The target was diaminopimelate epimerase from Bacillaceae, with the sequence: MNYLFHFETMKVVMIMKEEYRFRFQVHKVEESGDEYQSRDVTVFARIYNNKKDLICEGLFRVRFNAIGIYPFPADVAELISSKHLQRLLLMELKRYIKPQRKYLTPGEYKPVW

The starting antibody Fv, numbered sequentially along each chain, was: VH: EVQLVQSGAEVKKPGESLKISCKGSGYSIDEQYIGWVRQMPGKGLEWMGYIFIAFSSIRYSEKFKVQVTISADKSISTAYLQWSSLKASDTAMYYCARGSPESSPPTRFEVWGQGTLVTVSS VL: DIVMTQTPLSLSVTPGQPASISCRSSQSYLDSDVKTYFHWYLQKPGQSPQLLIYEVSNRASGVPDRFSGSGSGTDFTLKISRVEAEDVGVYYCMQFRGFRFTFGQGTKVEIK

This is the structural model for those sequences.
Amino acid sequence: MNYLFHFETMKVVMIMKEEYRFRFQVHKVEESGDEYQSRDVTVFARIYNNKKDLICEGLFRVRFNAIGIYPFPADVAELISSKHLQRLLLMELKRYIKPQRKYLTPGEYKPVW
Amino acid sequence: EVQLVQSGAEVKKPGESLKISCKGSGYSIDEQYIGWVRQMPGKGLEWMGYIFIAFSSIRYSEKFKVQVTISADKSISTAYLQWSSLKASDTAMYYCARGSPESSPPTRFEVWGQGTLVTVSS
Amino acid sequence: DIVMTQTPLSLSVTPGQPASISCRSSQSYLDSDVKTYFHWYLQKPGQSPQLLIYEVSNRASGVPDRFSGSGSGTDFTLKISRVEAEDVGVYYCMQFRGFRFTFGQGTKVEIK
Repeated sequence: MNYLFHFETMKVVMIMKEEYRFRFQVHKVEESGDEYQSRDVTVFARIYNNKKDLICEGLFRVRFNAIGIYPFPADVAELISSKHLQRLLLMELKRYIKPQRKYLTPGEYKPVW
Repeated sequence: EVQLVQSGAEVKKPGESLKISCKGSGYSIDEQYIGWVRQMPGKGLEWMGYIFIAFSSIRYSEKFKVQVTISADKSISTAYLQWSSLKASDTAMYYCARGSPESSPPTRFEVWGQGTLVTVSS
Repeated sequence: DIVMTQTPLSLSVTPGQPASISCRSSQSYLDSDVKTYFHWYLQKPGQSPQLLIYEVSNRASGVPDRFSGSGSGTDFTLKISRVEAEDVGVYYCMQFRGFRFTFGQGTKVEIK
């Protein structure tokens, strides 16, 4: 697995029964400026239905620090009405960031699509 | 103050190519999206597509997806709309517009360029 | 697939009188997994469009309070409580849904 090639490609399969596919890529990472030395990751996401139609795309922030990983529910609620889809997206954002934490240093990331 | 400044009016013949521009003034547009809107003479507004410059994400209206190309150059804060082969029916005013800074994707157009009049005639 | 139908297409108003413009979307906003947003724009003669009302009922910066928006589902209304000479132009409804922007046909407002 090549870090430069994409944590995004690891996120296709989990939700086929719930009829959504998620594709993620990191857009940027910033220091949050809080007391926990948190970093805020801005993730660009595309959400597809079971027919592979794009139904949503946007930026979703995820904060992480030594304590945990915290997607921003307000970012999700801004674009998505379905509570079920909101919960799925929050869960998948957390799963996407968790293995990458050591490599997500501040800066802008080159888009891959 | 934030402005979108468009390239000047164009007079062209059918079959010629054209690329018109929309430049951000007062701030960089690479953190925003830029939409393109057509207005044919005496007609209403038609959305053509948008580009999220920072994400290289381009979306087209179904009507325009094979007729035009939307692109950008981040280094000069400029978005482009181009045709490979103009038709007389492309005669129109073309606006660029910036979306809401609080949303991604943008949900509305808030700042508009002054328009570029394109005239295509024999 | 979405069609935004405005009524009337033209409106001639005596100064100081109210005006009302309706917009109907061909799709219900209540059945979507994603949000749908609805706005009004004004294009004054010889000018670029400008945002007037966003998200159904919120006035954009600098828009006088004689302008108000309302609606739900598929039916939306823009009202001008007292039309002034500076209000002449073409009013457009617009929605954002599914990464598509759709304008209505426009309503031309003139002063008698």

All structures and binding outcomes were computational estimates, and none was measured.

The model indicated that light D33H weakened the interface. In CDR-L1, the aspartate had hydrogen-bonded to target Y20 and paired its backbone with target S81 and S82. The mutant could not be placed confidently, so a poor fit of the imidazole ring was only an inference.

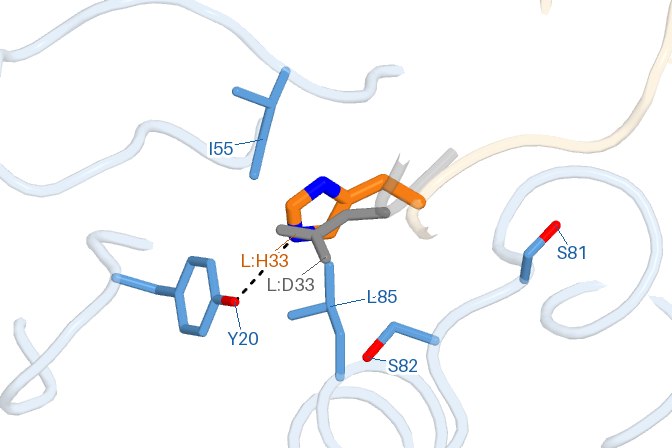
Light D33H is shown near target Y20, S81 and S82, with the old side chain gray, the new one orange and target residues blue. The close-ups each come from a single predicted structure, whose polar contacts are dashed; the description keeps to bonds found in a majority of the models.

Weaker binding was computed for light S32Y. The serine had only grazed target S81, and the mutant gave no reliable pose. An aromatic ring may have disturbed the neighbouring backbone pairing, and the starting design was retained.

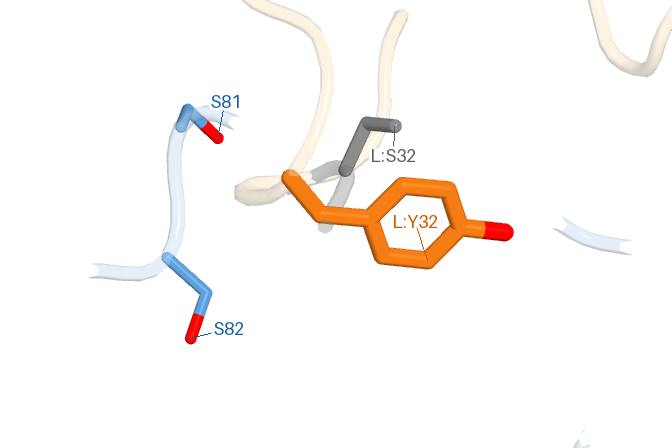
Light S32Y is shown beside target S81 and S82.

Predicted affinity for the mutant combining heavy P105S and light G98N went up, and both mutations were kept. In CDR-H3, the serine still packed against target L79 but no longer against E57, while light position 98 had no steady contact before or after. Light D33 gained packing with target L85, heavy E31 met target L59, and light K35 bonded to the target E78 backbone, although heavy Y50 and S57 lost hydrogen bonds to target E57. Removing proline may have let the loops resettle, but neither mutation was tested alone.

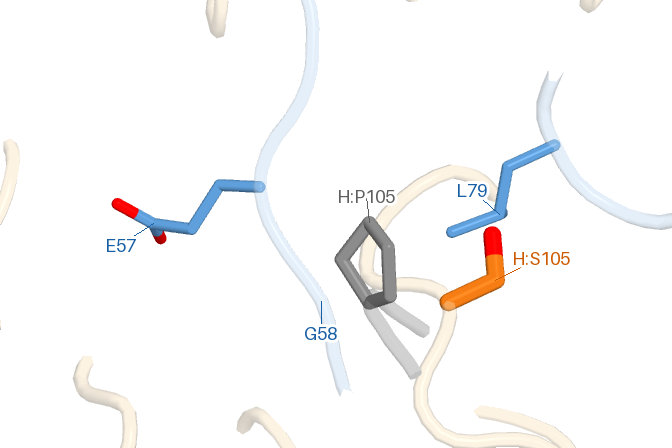
Heavy P105S is shown with target E57, G58 and L79.

There was reason to expect that heavy F55V, R59M and S105M together made binding weaker. They removed an aromatic ring lying against target Q25, H27, F44 and P111, a salt bridge to target E57, and a small side chain beside target L79. No dependable structure emerged to show which loss mattered.

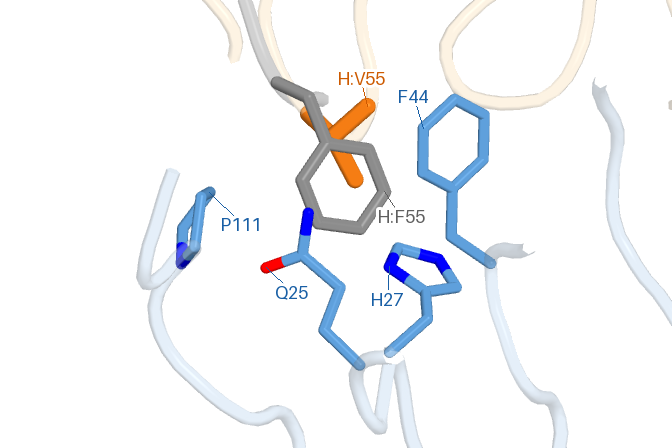
Heavy F55V is shown among target Q25, H27, F44 and P111.

Under light F99V, predicted affinity rose, and the mutant became the best design so far. This CDR-L3 residue gave up target I55 but still lay against L54, C56 and E57, and heavy Y50 recovered its hydrogen bond to target E57. A compact hydrophobic group apparently suited this strand better than a ring.

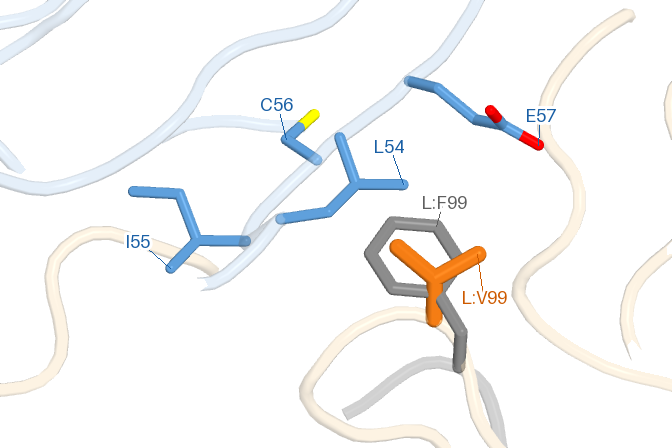
Light F99V is shown along target L54 to E57.

When heavy F52N and light S32K were tried, modelled binding dropped. The asparagine lost the phenylalanine's packing against target F44 and L59, while light position 32 exchanged a backbone hydrogen bond to target S81 for one to S82. Lost hydrophobic contact was a plausible cause, though the lysine could have contributed.

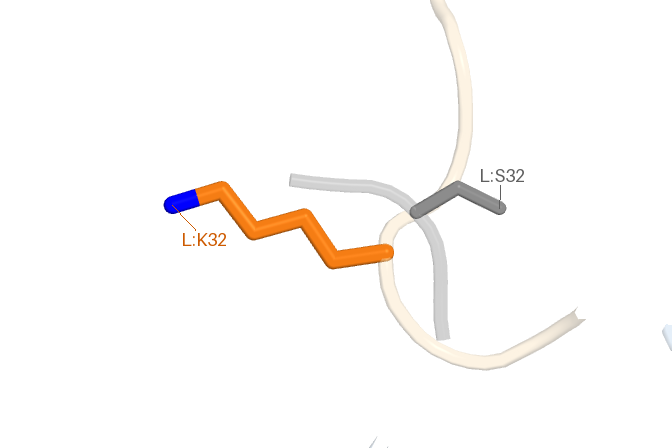
Light S32K is shown with no target residue close enough to be drawn.

According to the model, heavy S57D with light K35N greatly weakened the interface. The serine had hydrogen-bonded to target R46, and the lysine had lain against target E78 while bonding to the backbone of E78 and L79. Asparagine may have been too short to substitute, but the mutant's placement was too uncertain to tell.

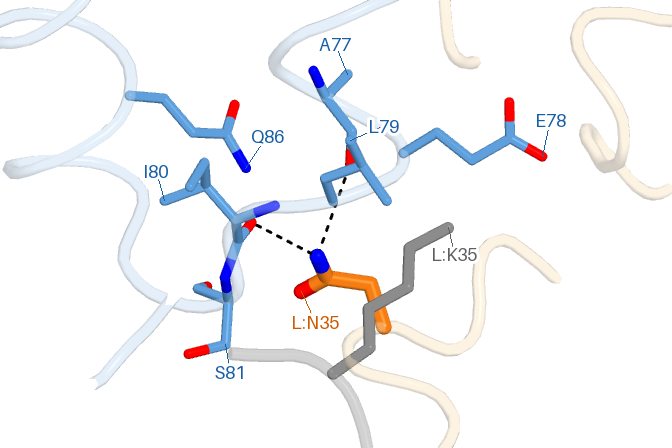
Light K35N is shown beside target A77 to S81.

Much weaker binding was computed for light D33I, V34Y and V99L, with no trustworthy pose. Light D33 and V34 had both bonded through their backbones to target S81, and light V99 had rested on target L54, C56 and E57. Isoleucine could not reproduce the aspartate's hydrogen bond to target Y20, and the two larger residues may have added crowding.

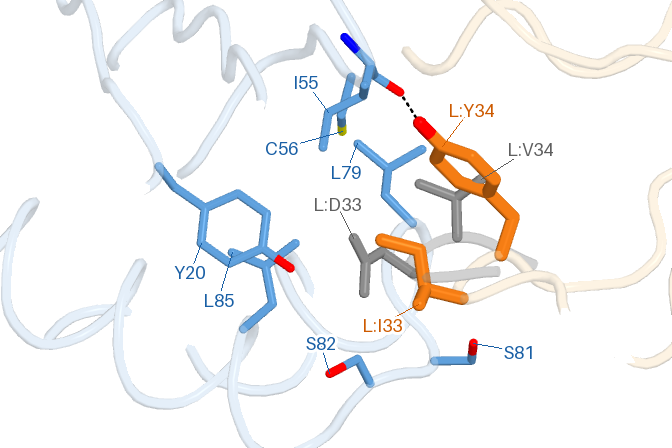
Light D33I and V34Y are shown near target Y20, I55, S81 and L85.

Predicted affinity for the mutant carrying heavy A54L, heavy S104I and light N98R fell sharply. The leucine packed against target H27, which alanine had only brushed, the isoleucine maintained contact with target L59, and the arginine formed a salt bridge with target D53. Light D33 lost its packing with target L85, but the contacts did not explain so large a decline.

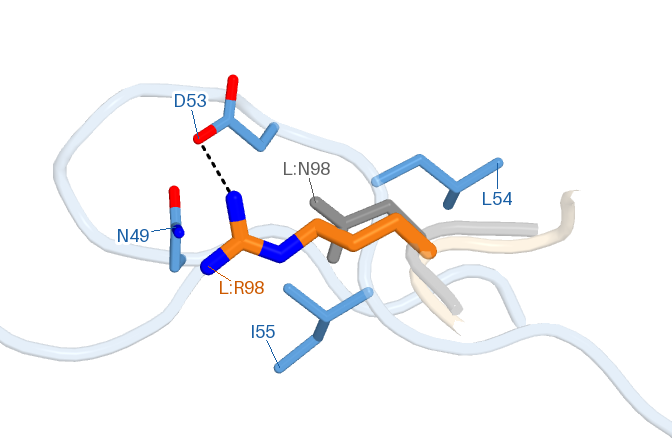
Light N98R is shown with target N49, D53, L54 and I55.

Heavy T107V with light D33M was expected to make binding weaker. Heavy position 107 remained at the fringe of target L79. The methionine preserved the backbone pairing but lost the hydrogen bond to target Y20 and the packing against S82 and L85, suggesting that the aspartate side chain itself mattered.

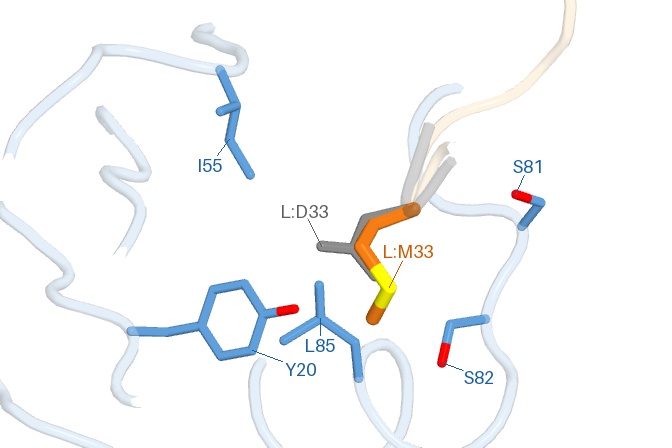
Light D33M is shown near target Y20, S81, S82 and L85.

Under heavy E31D, light D31N and light R97Y, computed affinity went up, and all three were carried forward. In CDR-H1, the shorter acid retained the hydrogen bond to target H27 and the salt bridge to K28. Neither light position contacted the target steadily before or after, and light V99 lost packing with target E57, so the contacts left the gain unexplained.

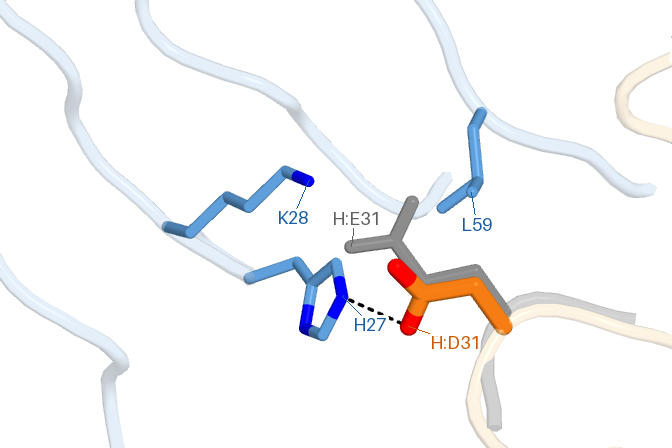
Heavy E31D is shown with target H27, K28 and L59.

With heavy S28T and E102R introduced, binding rose in the model, giving a new best design so far. Neither position held a steady target contact in either form. Reversing the charge in CDR-H3 might have suited the acidic surface around target E78, but no contact demonstrated this.

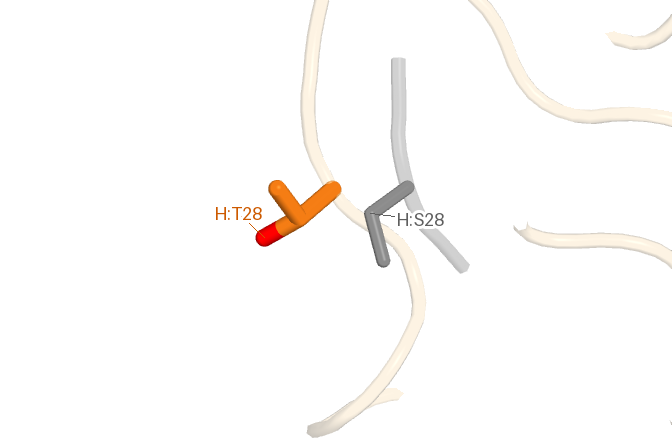
Heavy S28T is shown with no target residue within drawing distance.

The model indicated that heavy D30T, light S32I and light Y37F strengthened the interface, and they were adopted. The threonine removed a negative charge near target E108, plausibly easing repulsion, and the isoleucine kept the backbone bond to target S81. The phenylalanine gave up a hydrogen bond to the target L79 backbone but still packed against that residue, now joined by light K35. Their separate contributions were not resolved.

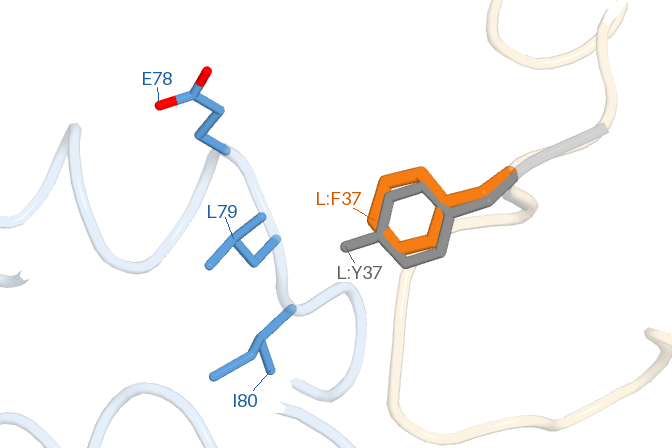
Light Y37F is shown beside target E78, L79 and I80.

For heavy S105N with light D33F, the computed result was far weaker binding. The asparagine bonded to target E78 in place of the E57 backbone, and light K35 lost its bond to the target E78 backbone. The phenylalanine reached target I47 and I55 but forfeited hydrogen bonds to Y20 and S82. The added packing seemingly could not replace these polar contacts.

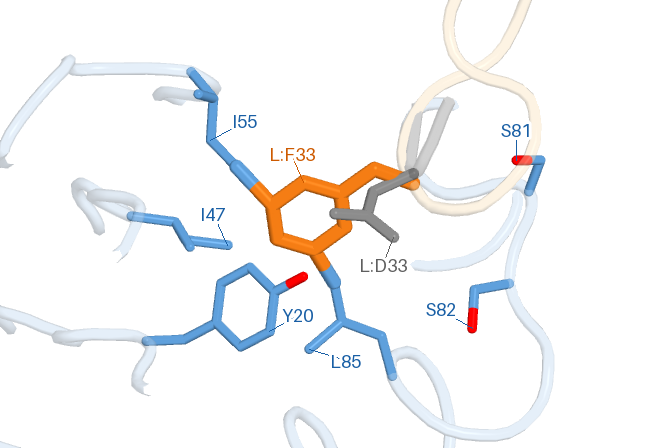
Light D33F is shown among target Y20, I47, I55, S82 and L85.

Predicted affinity for the heavy S104G mutant stayed about the same, and serine was retained. Glycine lost the hydrogen bonds and packing with target L59, merely brushing G58 and L59. A new salt bridge between heavy R102 and target E78 may have compensated.

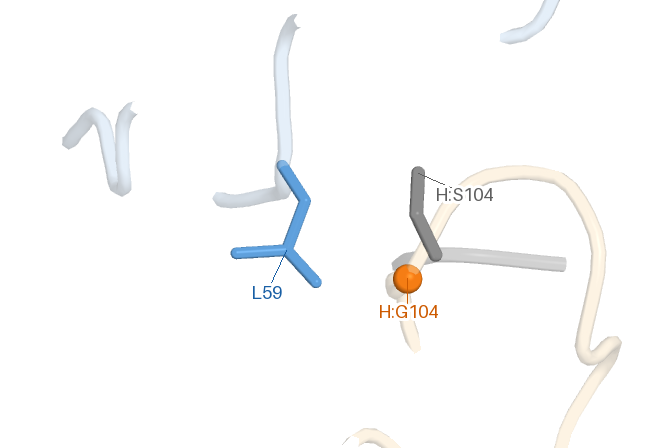
Heavy S104G is shown next to target L59.

The best design overall carried heavy S28T, D30T, E31D, E102R and P105S with light D31N, S32I, Y37F, R97Y, G98N and F99V. Its interface was modelled confidently, and it was predicted to bind far better than the starting antibody. Its sequence was: VH: EVQLVQSGAEVKKPGESLKISCKGSGYTITDQYIGWVRQMPGKGLEWMGYIFIAFSSIRYSEKFKVQVTISADKSISTAYLQWSSLKASDTAMYYCARGSPRSSSPTRFEVWGQGTLVTVSS VL: DIVMTQTPLSLSVTPGQPASISCRSSQSYLNIDVKTFFHWYLQKPGQSPQLLIYEVSNRASGVPDRFSGSGSGTDFTLKISRVEAEDVGVYYCMQFYNVRFTFGQGTKVEIK

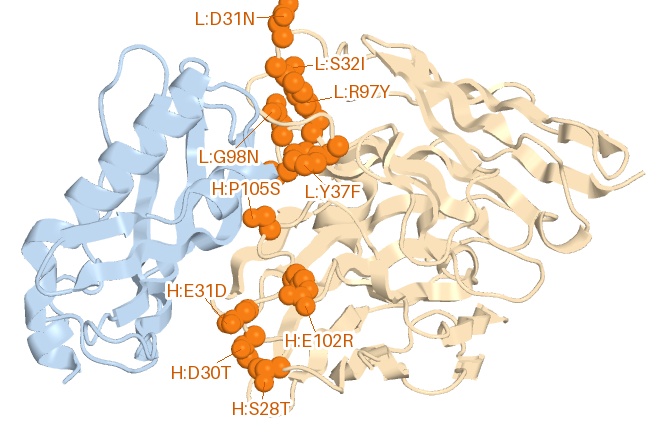
The final complex is shown with the target pale blue, the binder pale orange and side chains that differ from the start as orange spheres.

The predictions favored a CDR-L1 whose backbone paired with the target from L79 to S82, with aspartate at light 33 bonding to target Y20, lysine at light 35 along target E78, and an aromatic ring at light 37 against target L79. Along target L54 to L59, the preferred design used compact residues: valine at light 99 and serine at heavy 104 and 105, with glycine tolerated at 104. Aromatic heavy F52 and F55 covered target F44, flanked by polar links from heavy D31 to target H27 and K28, heavy S57 to target R46, and heavy Y50 and R59 to target E57.

The clearest things to avoid were histidine at light 33, tyrosine at light 32 and phenylalanine at light 99. Less directly, the combined mutants argued against hydrophobic replacements for light D33, shortening light K35, removing the heavy F52 or F55 rings, enlarging heavy 104 or 105, and leaving acids at heavy 30 and 102.